User: The target is N-formylglutamate amidohydrolase from Burkholderiales, possibly just one domain of it: EIDTTMIEGEWPLPVTTDQVVLQKVRLGKGLIWKFTDEGVPIYARQLPAAELLQRIERCWKPYHAAVERAIDGAHARHGYSIHINCHSMPSVAASHATLHPGLVHADFVIGDRDGSTASPALSERICAFLRERGYSVDYNHPYKGVELVRRYGKPAEHRHSIQIEINRKLYMNEQTLDLDQAGYLRLTTDLKVLVEQLMATDPRTL

The starting binder is a nanobody: DVQLVESGGGLVQPGGSLRLSCAASESTSRILYNAWYRQGPGEQRELVAVILRSGWTNYADSVKGRFTISRDNAKNMVYLLMSNLRPEDTAVYYCNRNFRRPWGQGTQVTVSS

In silico complex, binder last:
């Protein structure tokens, strides 16, 4: 959602009344982020409405059209689709985080918005796989899934959307920003196995 | 559970080659991937090479282009062909699969002139 205090001119798109989305907009975490996770302003000036509309036409709409084509194509071919929305998170939530400042994160957080964007059986299979590999895993806490999984997750139609948050400590040094080569190899291997298992999984049979 | 036995280690000169073998004693579980790890003196055990059921392989940067992981499904064997060996490859090498414990005894590889 858009924080209209960052926009020059009149904003022509709908504005939400969802309280969690409004809290994110108040902290500059809406559709256009005003601040980094460290609280540093991202933009030195207000953005013209025409510039924001151009970004929507050039970036947002083509991106979503591509995601829709991929999901619909998979669904047409198989009778179901599985969409994984990948994010990373710091090992400790920032002091100015929206919901849980200072929280020490698990290795993974799996989000299906409390079972509304994917069948819980599918989400539990992902959690169980990662736990078997020795990772700590939280489910729908502190992150339940962003707009993307809400938009595309329709488990009653066999369209599943799940957000996977990956703790940055698993693959990088968060202070130097250097890649942890050993951690990276292990993580990419485990994720590759997960993806291959999901490709062999028909969620309609779970 | 399935026991994994490593063999094929030894003393080799720099630039030499060795082939490590990993034999499974028996299986009661589904194999998702096979992997080789190594542990040098005073170091943590690190993943060196992996081969998935699909045939997809990956390697640590330090061995890429020199080591090749392979498997023989008929014999239930996994191999690590090590070429152009360097002193820093000196380590105890372990095989594993599906993140199973406990580790075996491993096989020592020593690269020394």
């Amino acid at each position: 959602e858009i924080d209209t205090t960052m926009i020059e001119g009149e904003w022509p798109l709908p504005v939400t009344t969802d309280q969690v989305v409004l809290q994110k907009v108040r902290l500059g975490k809406g559709l256009i982020w005003k601040f980094t996770d460290e609280g540093v302003p991202i933009y030195a000036r207000q953005l013209p409405a025409a510039e924001l509309l151009q970004r929507i036409e050039r970036c947002w709409k083509p991106y979503h059209a591509a995601v829709e084509r991929a999901i619909d194509g998979a669904h047409a071919r198989h009778g179901y689709s599985i969409h994984i929305n990948c994010h990373s998170m710091p090992s400790v939530a920032a002091s100015h985080a929206t919901l849980h400042p200072g929280l020490v994160h698990a290795d993974f957080v799996i989000g299906d918005r409390d079972g509304s964007t994917a069948s819980p059986a599918l989400s539990e299979r992902i959690c169980a796989f990662l736990r078997e590999r020795g990772y700590s895993v939280d489910y729908n806490h502190p992150y339940k899934g962003v707009e993307l999984v809400r938009r595309y997750g329709k488990p009653a139609e066999h369209r599943h959307s799940i957000q996977i948050e990956i703790n940055r400590k698993l693959y990088m040094n968060e202070q130097t920003l250097d890649l942890d080569q050993a951690g990276y190899l292990r993580l990419t291997t485990d994720l590759k196995v997960l993806v291959e298992q999901l490709m062999a999984t028909d969620p309609r049979t779970l | 559970d399935v026991q994994l036995v490593e063999s094929g280690g030894g003393l080799v000169q720099p630039g030499g080659s060795l082939r490590l073998s990993c034999a499974a004693s028996e299986s009661t579980s589904r194999i998702l991937y096979n992997a080789w790890y190594r542990q040098g003196p005073g170091e943590q055990r690190e993943l060196v090479a992996v081969i998935l059921r699909s045939g997809w392989t990956n390697y640590a940067d330090s061995v890429k282009g020199r080591f090749t992981i392979s498997r023989d499904n008929a014999k239930n064997m996994v191999y690590l062909l090590m070429s152009n060996l360097r002193p820093e490859d000196t380590a105890v090498y372990y095989c594993n699969r599906n993140f199973r414990r406990p580790w075996g005894q491993g096989t020592q590889v020593t690269v020394s002139s």

Where do they meet?

Reply: On a helical face of the target, around Arg133 and the stretch from Gln181 to Gln197. The nanobody uses all three CDR loops, plus framework residues Leu47 and Asp61. Numbering is sequential along each chain, not an antibody scheme; here, residues up to 100 are the binder's and higher numbers are the target's.

All structures and outcomes are computed, with a prediction rather than an experiment judging each mutant. Each is built on and compared with the reference, the best design so far.

User: What does Tyr33 to Phe do in CDR1?

Reply: Tyr33 rests against the target's Val193. The substitution is predicted to be helpful, and this mutant becomes the reference. Phe33 keeps Val193 and adds Arg133 and Thr189, while the binder's Leu32 and Arg100 reach Arg133 and the Glu132 backbone, respectively. Without a hydroxyl to accommodate, the ring probably settles better against the nonpolar parts of these side chains.

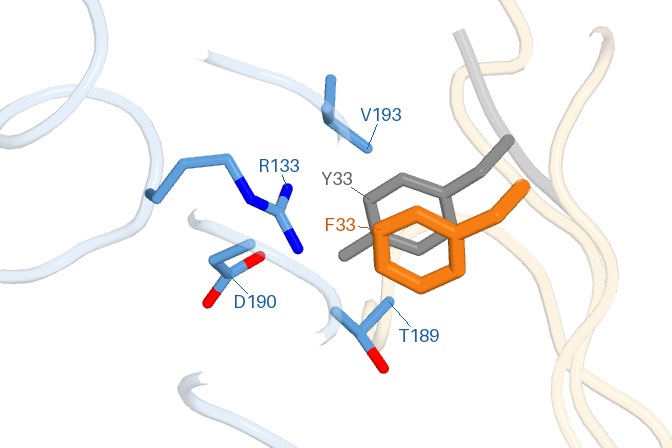
Tyr33 to Phe near Arg133, Thr189 and Val193, with the old side chain gray, the new one orange and target residues blue. Throughout, dashed lines are the polar contacts of just the one model drawn; the text follows the consensus of the predictions, so the two can differ.

User: And Phe33 to Tyr together with Arg53 to Ala?

Reply: Phe33 touches Arg133, Thr189 and Val193, whereas Arg53 in CDR2 has no lasting target contact. Computed binding goes down. Tyr33 holds only Thr189, Leu32 leaves Arg133, and Phe99 trades Arg186 for Arg133. The returning hydroxyl is a likely cause, given the previous mutant, though Ala53 may contribute.

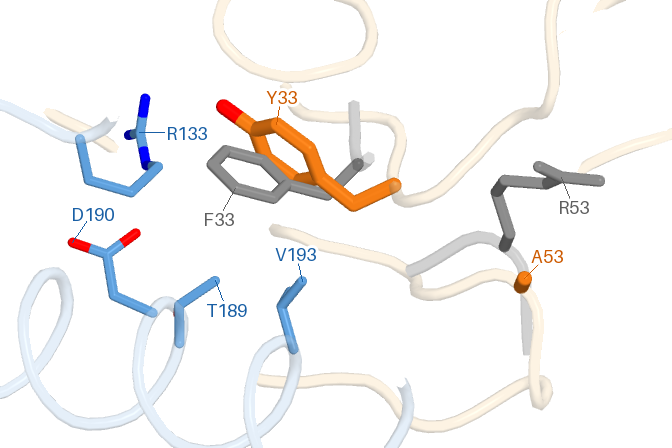
Phe33 to Tyr and Arg53 to Ala, with target residues Arg133, Thr189 and Val193.

User: What about Tyr59 to His in CDR2?

Reply: Tyr59 only grazes the target's Leu185. The change is predicted to be deleterious. His59 grazes the same residue, so the contacts do not explain the loss.

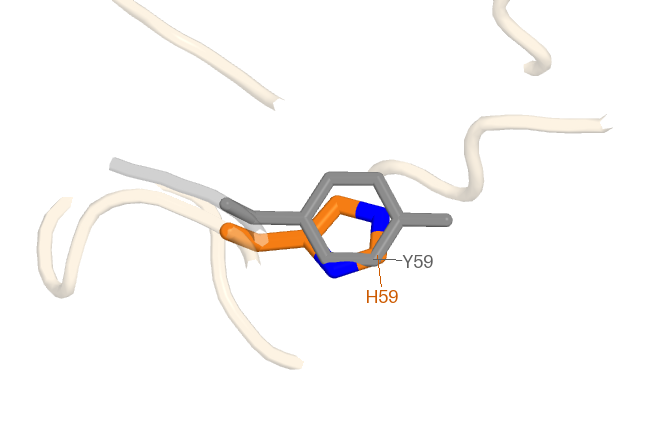
Tyr59 to His, with no target residue close enough to draw.

User: How does Leu52 to Arg fare?

Reply: Leu52, also in CDR2, lies against the target's Lys192 and Val193. Arginine is expected to reduce affinity sharply, and the prediction no longer settles on a binding arrangement. A long, positive side chain probably suits neither the nonpolar valine nor the positive lysine.

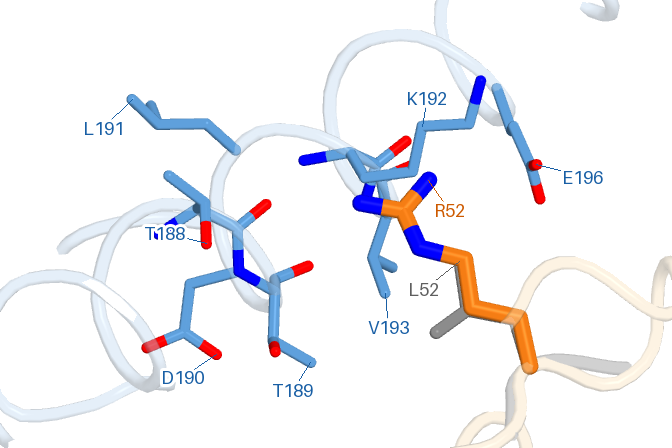
Leu52 to Arg, laid onto the reference pose, near Thr189, Lys192, Val193 and Glu196.

User: Suppose Asn58 to Lys comes with Arg100 to His.

Reply: Asn58 in CDR2 touches Leu185. Arg100 in CDR3 hydrogen-bonds to the target's Glu132 backbone and sits near the like-charged Arg133. The pair is predicted to be very harmful, leaving no reliable model of the complex. Lysine may bring charge onto a greasy patch, and histidine may be too short for the hydrogen bond, but their effects cannot be separated.

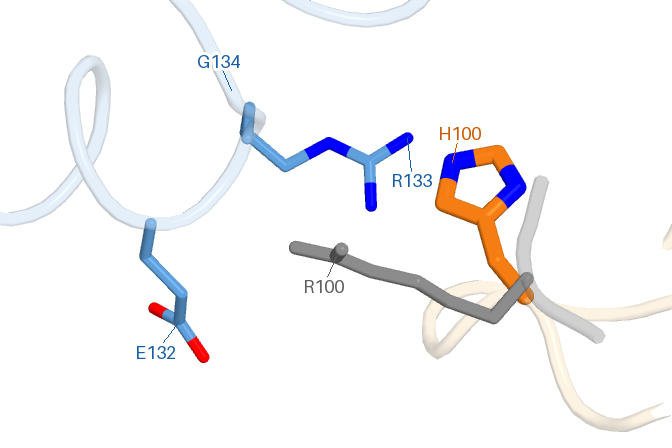
Arg100 to His beside target residues Glu132, Arg133 and Gly134.

User: What happens with Leu32 to Ala plus Phe33 to His?

Reply: Both CDR1 residues touch Arg133 and Val193, and Phe33 also meets Thr189. Computed binding falls. Ala32 has no steady contact, His33 keeps only Val193, and CDR3 loses its hydrogen bonds to Glu132 and Arg133. Together, the smaller and more polar replacements probably cover too little of this surface.

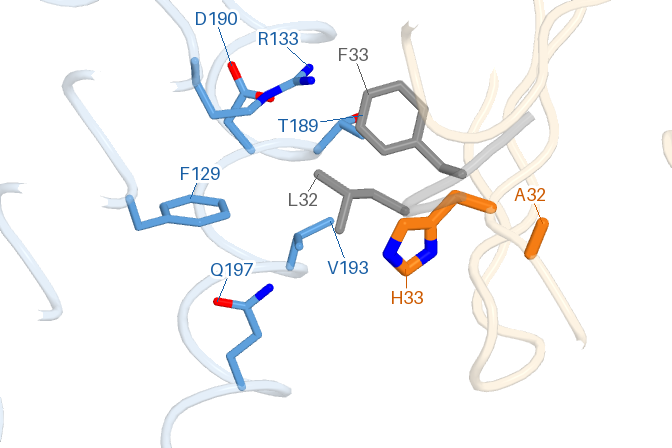
Leu32 to Ala and Phe33 to His near Arg133, Thr189, Val193 and Gln197.

User: And Ser54 to Lys?

Reply: Ser54 in CDR2 hydrogen-bonds to the target's Glu196. Lysine is predicted to be strongly deleterious, and the binder's placement becomes uncertain. Although its charge complements glutamate, it probably cannot reproduce serine's short-range hydrogen bond in the same space.

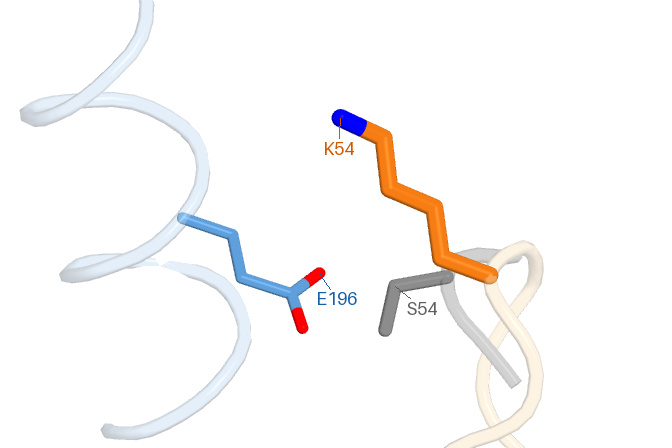
Ser54 to Lys beside the target's Glu196.

User: What does Tyr59 to Asp do?

Reply: It replaces the ring that skims Leu185. Computed binding drops steeply, with no dependable complex. So light a contact does not explain this. Since histidine also loses ground, the tyrosine may support the nanobody's own structure.

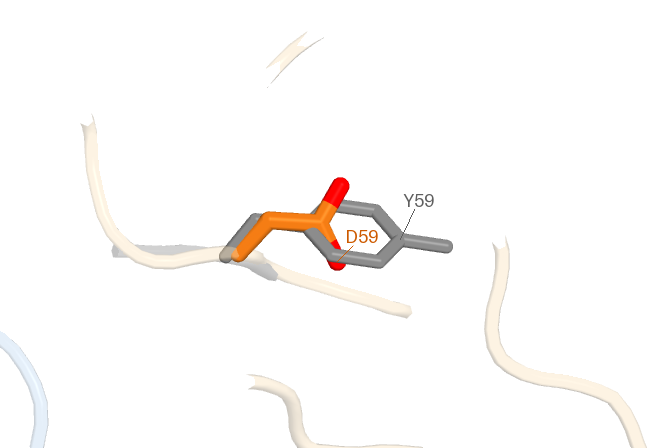
Tyr59 to Asp, laid onto the reference pose, with no target residue close enough to draw.

User: How about Asn98 to Ser with Arg100 to Lys, both in CDR3?

Reply: Asn98 has a backbone hydrogen bond with Arg133, and Arg100 bonds to the Glu132 backbone. This mutant is expected to reduce affinity greatly, and no convincing arrangement emerges. Lysine keeps the charge near Arg133 but offers fewer hydrogen-bonding options, while serine might alter the loop's shape. Either could be responsible.

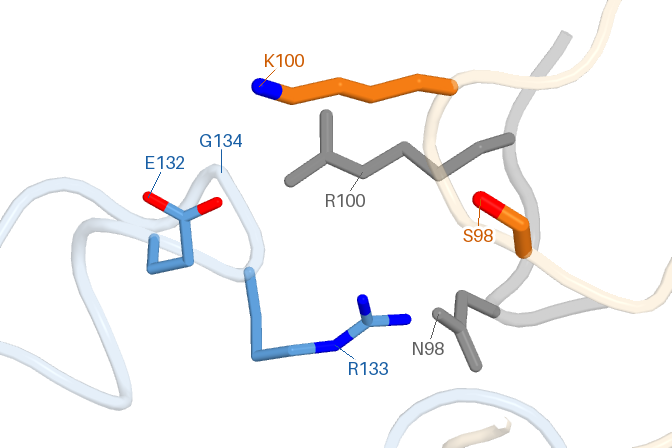
Asn98 to Ser and Arg100 to Lys, laid onto the reference pose, near Glu132 and Arg133.

User: And Phe33 to Asn alongside Phe99 to Gly?

Reply: Phe33 covers Arg133, Thr189 and Val193, while Phe99 in CDR3 leans on Arg186 and Thr189. The combination is predicted to be severely harmful, and the binder cannot be placed with confidence. Removing both rings probably strips away much of the nonpolar contact around Thr189.

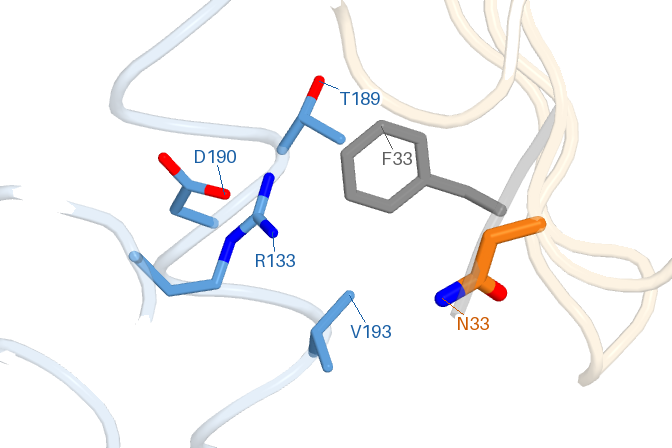
Phe33 to Asn, laid onto the reference pose, near Arg133, Thr189 and Val193.

User: What about Leu52 to Ser?

Reply: Leu52 is the side chain against Lys192 and Val193. Computed binding goes far down, without a trustworthy complex. With both a long charged residue and a small polar one faring badly, the position seems to need leucine's compact nonpolar bulk.

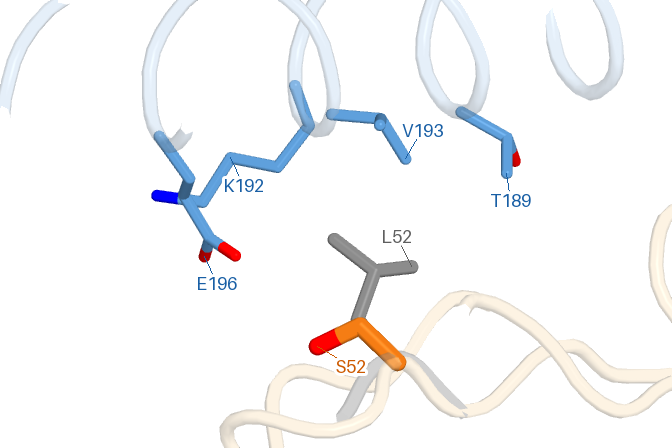
Leu52 to Ser, laid onto the reference pose, near Lys192, Val193 and Glu196.

User: How does Arg30 to Ser fare in CDR1?

Reply: Arg30 makes no consistent contact with the target. Serine is predicted to be beneficial and is carried forward with Phe33 in the new reference. Ser30 makes no steady contact either, so the contacts offer no explanation. Less positive charge facing a site with arginines and lysine is one possibility.

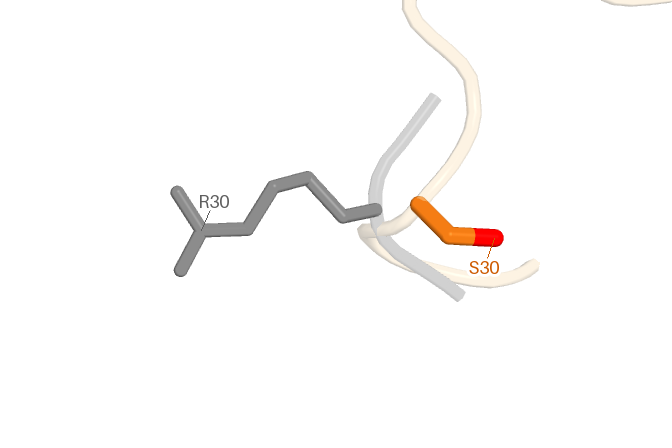
Arg30 to Ser, with no target residue close enough to draw.

User: What do Asn58 to Leu and Asn98 to Asp do together?

Reply: Asn58 touches Leu185, and Asn98 has the backbone hydrogen bond with Arg133. The pair is expected to enhance affinity greatly, and both substitutions join the reference. Leu58 contacts Leu185 and Thr188, and the binder's Trp56 now reaches Thr188 too. Asp98 keeps the backbone bond, while Arg100 loses its bond to Glu132. Leucine plausibly suits the nonpolar patch and aspartate the nearby positive Arg133, but neither can take the credit alone.

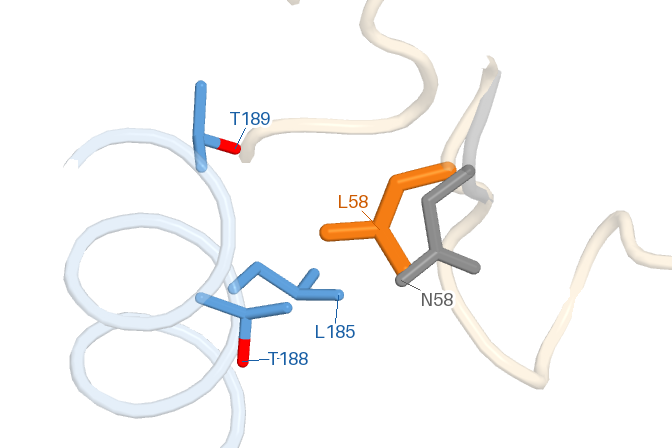
Asn58 to Leu, with the old binder laid onto the new pose, near Leu185, Thr188 and Thr189.

User: And Ser29 to Asn with Asp98 to Asn?

Reply: Ser29 in CDR1 has no stable target contact, and Asp98 makes the backbone bond with Arg133. Computed binding goes down markedly. Yet Asn98 keeps that bond, Asn29 stays off the target, and Leu32 even gains Val193. The contacts therefore do not account for it. The negative charge at 98 may matter, although an effect of Asn29 cannot be excluded.

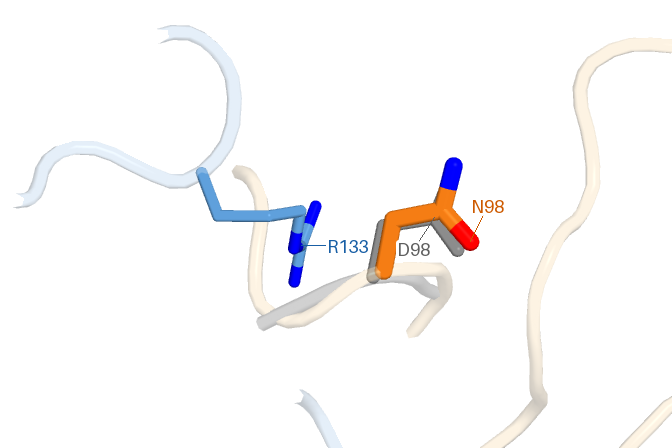
Asp98 to Asn beside the target's Arg133.

User: What about Leu32 to Phe plus Trp56 to Asp?

Reply: In this reference, Leu32 touches Arg133, and Trp56 in CDR2 lies over Thr188 and Lys192. The mutant is predicted to be highly deleterious. Phe32 shifts to Phe129, Val193 and Gln197, Asp56 sits near the like-charged Glu196, and Leu52 loses Val193. Losing tryptophan's broad surface and adding repulsion probably outweighs the new contacts, though Phe32 could share the blame.

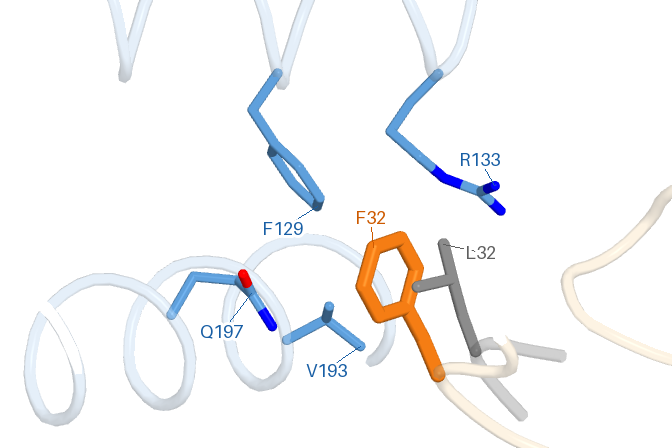
Leu32 to Phe near target residues Phe129, Arg133, Val193 and Gln197.

User: What does Ser54 to Asp do?

Reply: It replaces the hydroxyl that bonds to Glu196. Aspartate is expected to reduce affinity substantially, and no well-defined complex remains. It would likely repel the glutamate, but lysine also fares badly, so the underlying need appears to be a small, neutral hydrogen-bond donor.

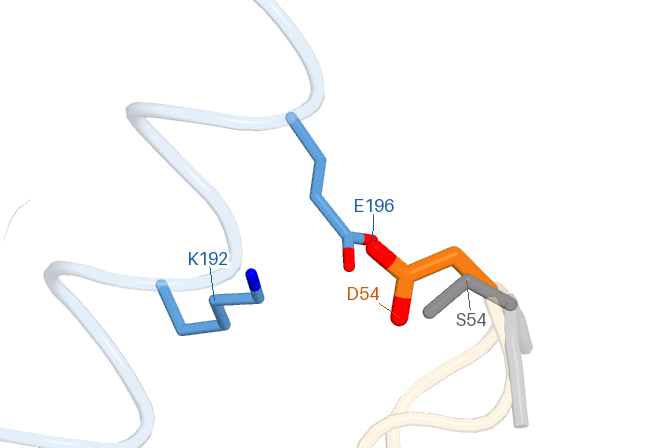
Ser54 to Asp, laid onto the reference pose, near Lys192 and Glu196.

User: And Phe33 to Gln with Val50 to Tyr?

Reply: Phe33 spans Arg133, Thr189 and Val193, and Val50 in CDR2 also touches Thr189. Computed binding falls heavily, and the binder's position is unresolved. Glutamine gives up the nonpolar ring, while tyrosine may crowd a space that fits valine. Their shares of the loss are unknown.

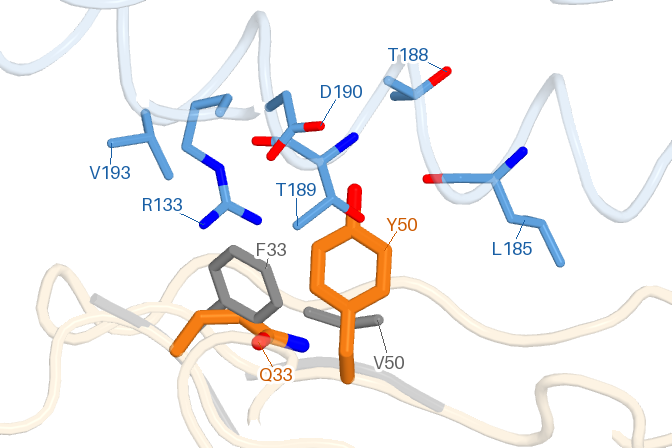
Phe33 to Gln and Val50 to Tyr, laid onto the reference pose, near Arg133, Leu185, Thr189 and Val193.

User: Which design is best overall?

Reply: The one carrying Arg30 to Ser, Tyr33 to Phe, Asn58 to Leu and Asn98 to Asp. It is predicted to bind far better than the start, with a confidently modelled interface. Its sequence is: DVQLVESGGGLVQPGGSLRLSCAASESTSSILFNAWYRQGPGEQRELVAVILRSGWTLYADSVKGRFTISRDNAKNMVYLLMSNLRPEDTAVYYCNRDFRRPWGQGTQVTVSS

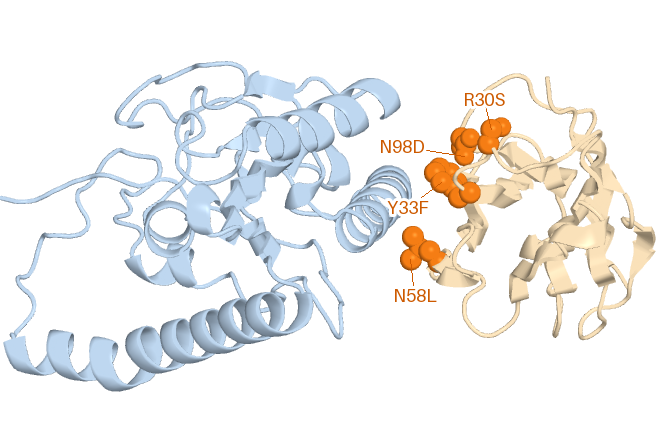
The final complex, with the target pale blue, the binder pale orange and side chains that differ from the start as orange spheres.

User: What does this target want from a binder?

Reply: The predictions favor nonpolar cover along the helix from Leu185 to Val193. The clearest preferences are for binder Phe33 against Arg133, Thr189 and Val193, and Leu52 against Lys192 and Val193. Leu58 on Leu185 and Thr188, Trp56 on Thr188 and Lys192, Val50 on Thr189, Phe99 on Arg186 and Thr189, and Leu32 on Arg133 extend that cover, though the evidence for these comes only from paired substitutions.

At the edges, the predictions favor a small, neutral Ser54 for Glu196 and probably an acidic residue at 98 near Arg133. They also favor Ser30 and Tyr59, for reasons the contacts do not show. Arg100 stays, but its own contribution is unresolved.

They disfavor polar or charged residues at 52, either charge at 54, and a hydroxyl on the ring at 33. More tentatively, they argue against other polar residues at 33, added bulk at 50, an acid at 56 near Glu196, and lysine at 58.